# Mutating an antibody Fv against a carboxymuconolactone decarboxylase family protein

The target, from Pseudomonadota: MDYAKISKDTIGHLYAGYRSLHDPPLAAELKALIKLSVSQINGCDYCCNLHRNEALKLEVSKDKIESLPEFTISSLFSDAEKEALKWAESLTNLDGNKKVQRTELSKHFSEREIVDITICISLMHTFNRLAISMRDE

The starting Fv: VH: QVQLQQPGAELVKPGASVRLSCKASGYDFTSEFIYWVRQRPGQGLQSIGGIFRERQITNFNERFKTKATLTVDKSSSIAYLQLNSLTSEDSAVYYCTRLVKLFRSYILFYWGQGTLVTVSA VL: DIQMTQTTSSLSASLGDRVTISCRASQDIGKYLNWYQQKPDGTVKLLIYYTKNFKSGVSSRFSGSGSGTDYSLTIKNLEQEDIATYFCQQDKDGPPTFGGGTKLEIK

Computed backbone of the complex, before any changes:
Amino acid sequence: MDYAKISKDTIGHLYAGYRSLHDPPLAAELKALIKLSVSQINGCDYCCNLHRNEALKLEVSKDKIESLPEFTISSLFSDAEKEALKWAESLTNLDGNKKVQRTELSKHFSEREIVDITICISLMHTFNRLAISMRDE
Amino acid sequence: QVQLQQPGAELVKPGASVRLSCKASGYDFTSEFIYWVRQRPGQGLQSIGGIFRERQITNFNERFKTKATLTVDKSSSIAYLQLNSLTSEDSAVYYCTRLVKLFRSYILFYWGQGTLVTVSA
Amino acid sequence: DIQMTQTTSSLSASLGDRVTISCRASQDIGKYLNWYQQKPDGTVKLLIYYTKNFKSGVSSRFSGSGSGTDYSLTIKNLEQEDIATYFCQQDKDGPPTFGGGTKLEIK
């Protein structure tokens, strides 16, 4: 099902949501890693390929991309990246201690950035669901 | 670095019980899922069951439902497998593993070194 | 329970060879198939999850493929450190179940 053509205006507004995350910008590498991590947890093969290639274009090393499922123990990720990725996991799995995690996030990110990270995660869930349920192989 | 520390060996007598430990380090244990697998001599790997730290959910293989009990000590980050009424058929290596959720599934991602249990008369 | 079958229990090959280890499920497992390496000392580690995804640190000489009921693990440019027993395992449904293992030996 070609959902991008069938619901063109609504899909367009969702993409405009992503575009708004460029101003002020979160780091493009961080956004790519968040989208890839959420896609890996949700099992969207199409989205995983897309955001792996996005990360490679941003010159994220192959080693860092391959280490993403194990980011908590990897030295390839900064403390800021680890907190953002832990946030993505917790929101995706509906677990974790949100108050503690928001305190840790605020050590690295502004309130605007924390909201934008959360929006990035939420939009990725939306597109994961569309791709998993409606894309033809 | 995720490490799951297990004692190397346990020697026990038939009819006794044993409690095998699995100590986790290098991460926050409070959100971990621990799963146990055994291997009898010369045989393949066999699932026993798992425990989810925050909700203590167990998913036992039917064969082990009365043989094995899973518990967790949150304060020390130790998971336990208790085996009851041991026979020579229980002689095996017992592995603990940590699950990671990927692709809507729980994967046995990190493995301890195993504890060799020997049941000897 | 889903039964996993590795028909080849033992395989001999030479250094530098390409080997393929097969695994069959008793029903469609939808690519929910993982591969593990057990070294002679008993150490077990995950190699590949969800048919083809690498755990970090796994050599690119390994690759996984398959769908439905039929899956395989390929090792190219065989090295001494690849001496091990390789297990497939499904996590599609019920308790995880493993194949009987394929022992790889270097001649």

Numbering is sequential along each chain. HC and LC mark the antibody's heavy and light chains, and unmarked residues are the target's. All structures and outcomes are computed predictions, with no binding measured.

Initially, CDR-H3 lies against helical Q40, I41, N42 and C48 and loop residues G43 and P69. HC F109, HC Y110, LC K55 and LC S56 surround E70, while HC V2 and HC Y110 contact I73.

## 1. LC F54L/K55R

LC F54L/K55R, in CDR-L2, is predicted to strengthen binding and becomes the running best. LC 54 has no stable contact either way, and arginine preserves lysine's salt bridge to acidic E70. LC S56 trades its backbone hydrogen bond to E70 for a bond to S67, and LC K31 gains a salt bridge with D45. These neighbouring changes may explain the gain.

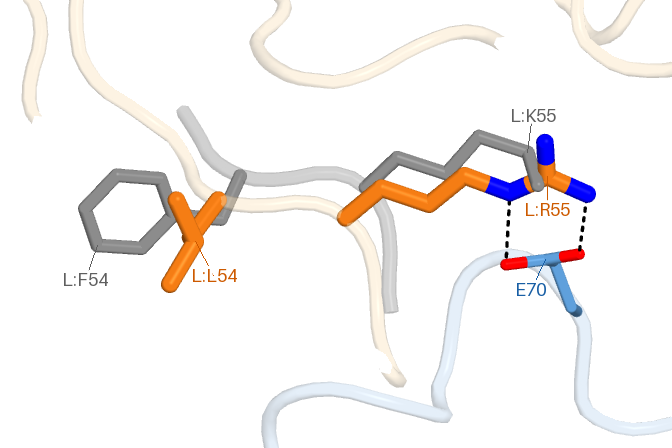
LC F54L/K55R near E70, with old side chains gray, new ones orange and target residues blue. Each close-up shows one of several predicted models, with close polar atoms joined by dashes; a bond that most other predictions lack is treated as absent in the text.

## 2. HC L102W, LC Y49H

HC L102W with LC Y49H is expected to hurt badly. In CDR-H3, HC L102 rests against Q40 and P69, while framework LC Y49 grazes P69. The variant has no reliable pose, possibly because tryptophan overfills the leucine's space.

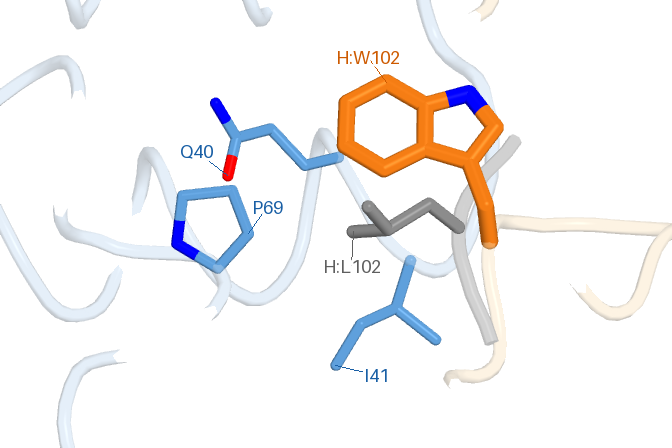
HC L102W superposed on the earlier pose, beside Q40, I41 and P69.

## 3. HC Y110N, LC R55K

HC Y110N with LC R55K is predicted to be strongly deleterious. No dependable pose emerges. Lysine already paired with E70 in the starting design, so suspicion falls on the short asparagine, which probably cannot replace tyrosine's hydrogen bond to E70 and packing against I73.

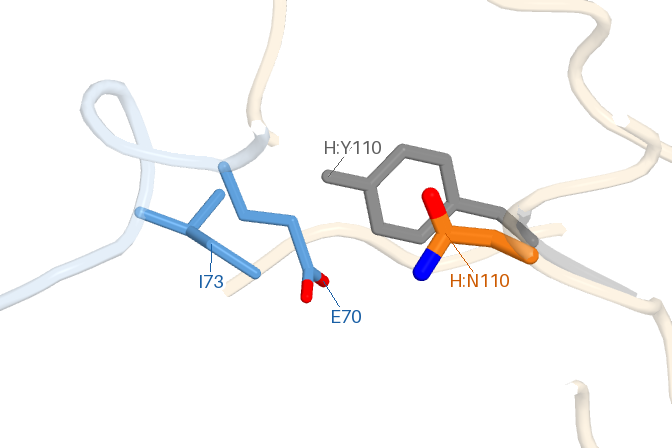
HC Y110N superposed on the earlier pose, beside E70 and I73.

## 4. LC Y49M/S56T

LC Y49M/S56T is predicted to weaken binding sharply, leaving the pose uncertain. Methionine removes the ring near P69, and threonine adds a methyl branch where serine hydrogen-bonds to S67. Either could disturb the fit.

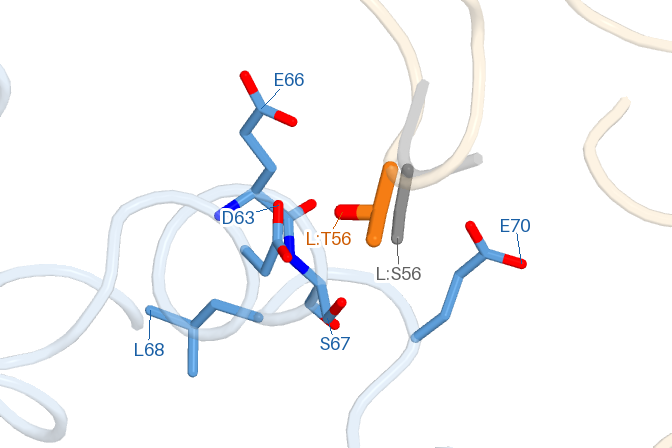
LC S56T superposed on the earlier pose, beside D63, E66, S67, L68 and E70.

## 5. HC S31T, LC Y49F

Pairing HC S31T, in CDR-H1, with LC Y49F is predicted to be very harmful. The variant cannot be placed confidently. HC S31 makes no lasting contact, and LC Y49, which only brushes P69, loses just its hydroxyl, so the contacts leave this unexplained.

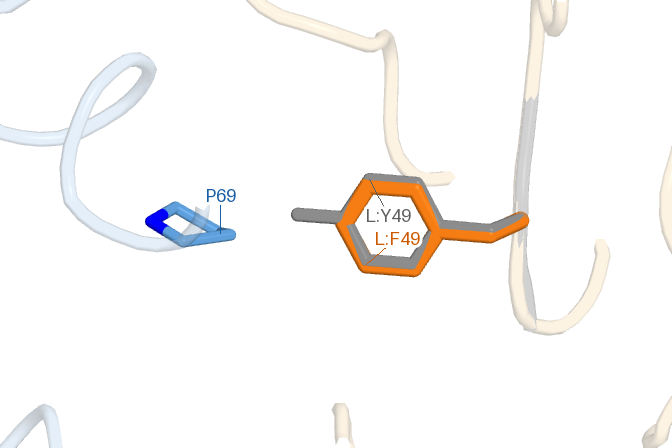
LC Y49F superposed on the earlier pose, beside P69.

## 6. HC V100I/F103Y

HC V100I/F103Y, in CDR-H3, is expected to help and is carried forward. The longer isoleucine skims E70 as well as P69. Tyrosine retains phenylalanine's packing on G43 and backbone hydrogen bonds to Q40 and I41, while LC S56 gains contact with E66. A closer fit is plausible, though neither mutation can be credited alone.

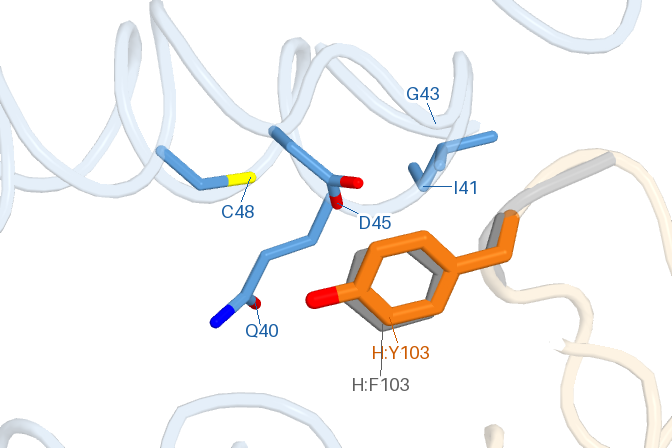
HC F103Y with Q40, I41, G43, D45 and C48.

## 7. LC Y50N/L54N

A large weakening of binding is predicted for LC Y50N/L54N, which yields no trustworthy pose. The original residues lightly touch D45 and E66, respectively. Small polar asparagines may remove packing that supports CDR-L2.

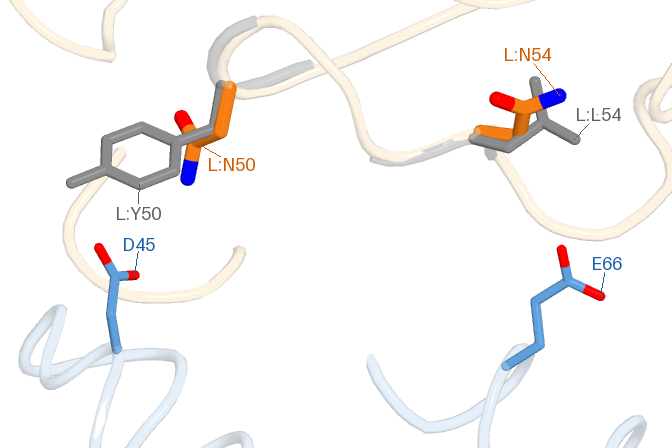
LC Y50N/L54N superposed on the earlier pose, beside D45 and E66.

## 8. HC G26W, LC S56T

HC G26W with LC S56T is expected to hurt considerably. Tryptophan gives this CDR-H1 position new contacts with T72 and I73. Threonine, however, exchanges serine's S67 bond and packing on E66 and S67 for a bond to E66's backbone. That exchange may be costly, as may losing glycine's flexibility.

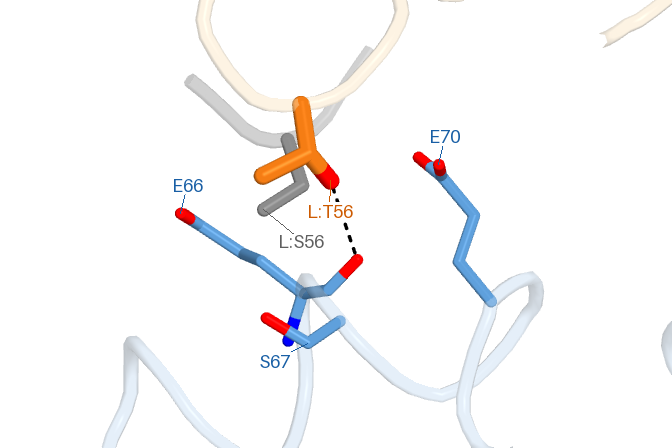
LC S56T with E66, S67 and E70.

## 9. HC F52Y/F109L

HC F52Y/F109L is predicted to be highly deleterious, and its pose is unresolved. HC F52, in CDR-H2, only grazes D95, whereas HC F109 lies against E70. Leucine may fit there less well than the flat phenyl ring.

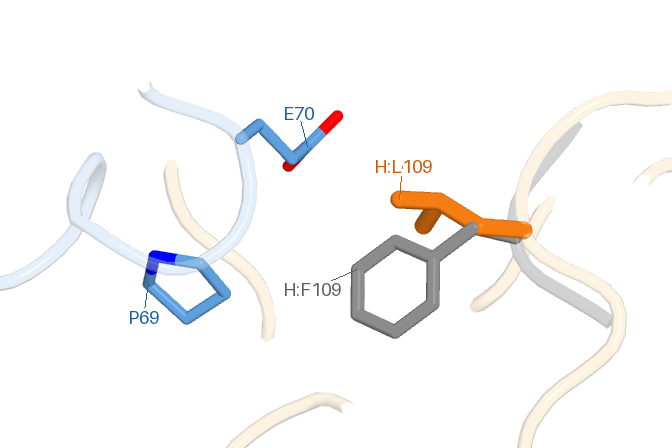
HC F109L superposed on the earlier pose, beside P69 and E70.

## 10. HC L102Y/Y103K

HC L102Y/Y103K is predicted to weaken binding greatly, with no convincing pose. A bulky ring replaces the leucine at Q40 and P69, and a flexible, charged chain replaces the ring over G43. Either might unsettle the backbone bonds to Q40 and I41.

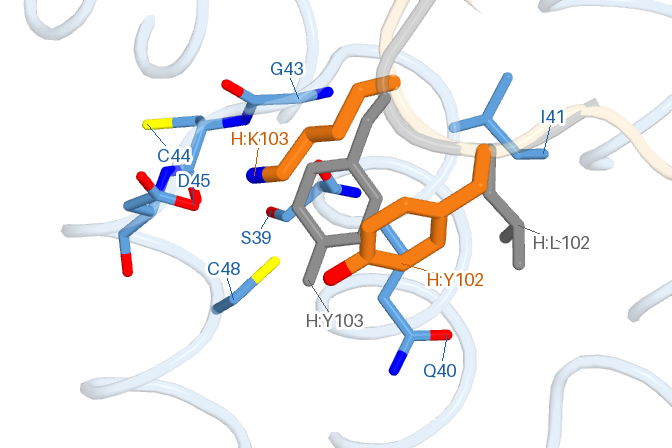
HC L102Y/Y103K superposed on the earlier pose, beside S39, Q40, I41, G43, C44, D45 and C48.

## 11. HC F52K/F109Y

For HC F52K/F109Y, the predicted effect is severely harmful. Lysine loses the faint D95 contact, while tyrosine hydrogen-bonds to E70 and packs against E70 and I73. These contacts belong to a different pose, so they do not simply add to the existing interface.

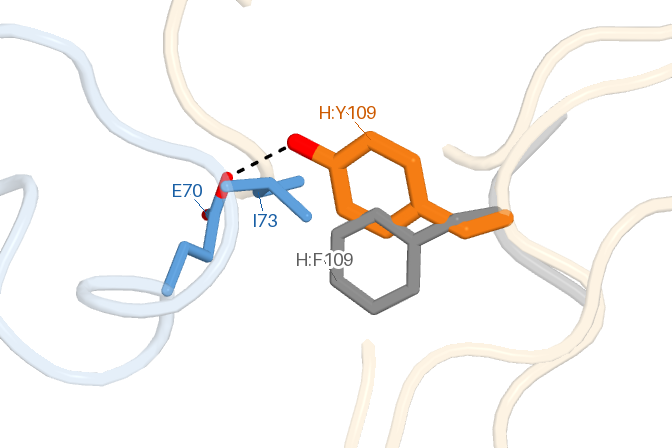
HC F109Y beside E70 and I73, with the old binder superposed on the new pose.

## 12. HC F29S/L99T

HC F29S/L99T is predicted to be beneficial and becomes the running best. Neither position, in CDR-H1 and CDR-H3 respectively, holds a target contact before or after. HC I100 now packs against E70, suggesting that the smaller polar residues act indirectly, through loop shape.

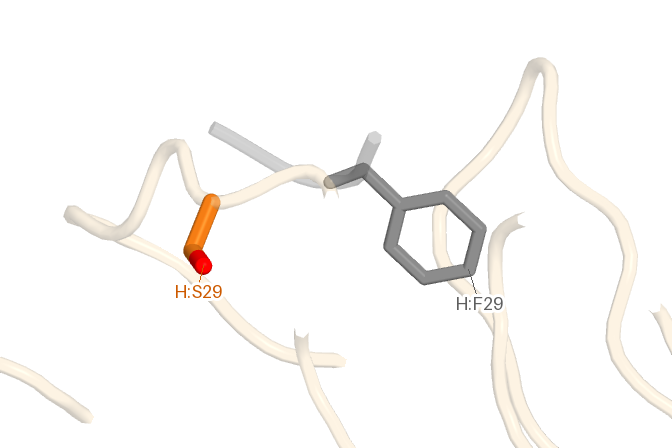
HC F29S, with the old binder superposed on the new pose and no target residue close enough to draw.

## 13. HC D28Y/L102H

HC D28Y/L102H is expected to hurt substantially. HC 28, in CDR-H1, shifts its light touch from K86 to T72. Histidine merely brushes Q40 and I41, giving up leucine's packing on Q40 and P69. LC Y50 loses its hold on D45, and LC S56 its packing on S67. New contacts, including hydrogen bonds from HC T30 to S90 and HC Y103 to D45, apparently cannot compensate.

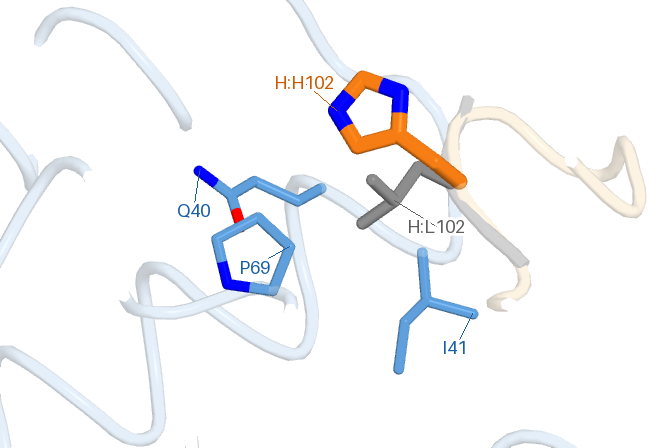
HC L102H with Q40, I41 and P69.

## 14. HC I100L, LC S56F

HC I100L with LC S56F is predicted to be neutral, so the running best stands. Leucine loosens the contact with E70. Phenylalanine gives up the S67 hydrogen bond but spreads over D63, E66 and S67, so gains and losses may cancel.

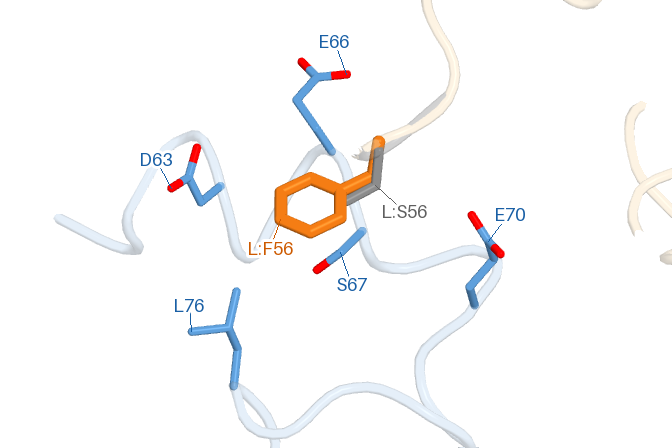
LC S56F with D63, E66, S67, E70 and L76.

## What the target wants

The best design overall comes from step 12. It carries HC F29S/L99T/V100I/F103Y and LC F54L/K55R, and is predicted to bind far more strongly than the start, with a confidently modelled interface.

Its sequence: VH: QVQLQQPGAELVKPGASVRLSCKASGYDSTSEFIYWVRQRPGQGLQSIGGIFRERQITNFNERFKTKATLTVDKSSSIAYLQLNSLTSEDSAVYYCTRTIKLYRSYILFYWGQGTLVTVSA VL: DIQMTQTTSSLSASLGDRVTISCRASQDIGKYLNWYQQKPDGTVKLLIYYTKNLRSGVSSRFSGSGSGTDYSLTIKNLEQEDIATYFCQQDKDGPPTFGGGTKLEIK

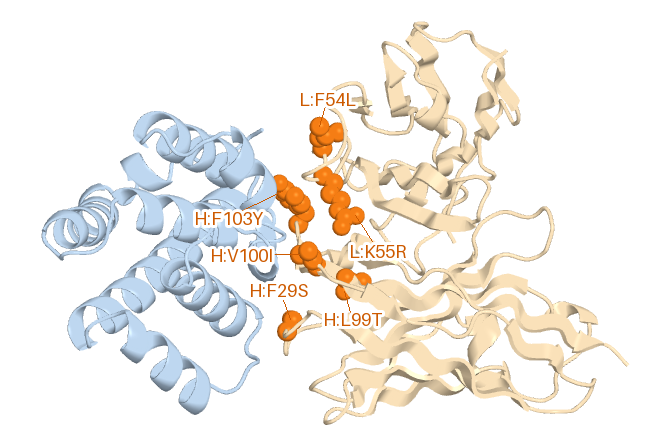
The final complex, with the target pale blue, the binder pale orange and side chains that differ from the start as orange spheres.

The predictions favor a CDR-H3 whose backbone bonds to Q40 and I41 through HC 103 and HC R104, with an aromatic HC 103 over G43 and leucine at HC 102 against Q40 and P69. Around E70 they favor packing from HC I100 and HC F109, a hydrogen bond from HC Y110, which also covers I73, and a positive charge at LC 55. D45 is met by basic LC K31 and hydrogen-bonding LC Y50, and E66 and S67 by LC S56, where phenylalanine also appears tolerated.

They disfavor rings at HC 102, threonine at LC 56, and replacement of LC Y49, HC F52, HC F109 or HC Y110. Because every mutation comes with a partner, these cautions remain inferences about the individual positions.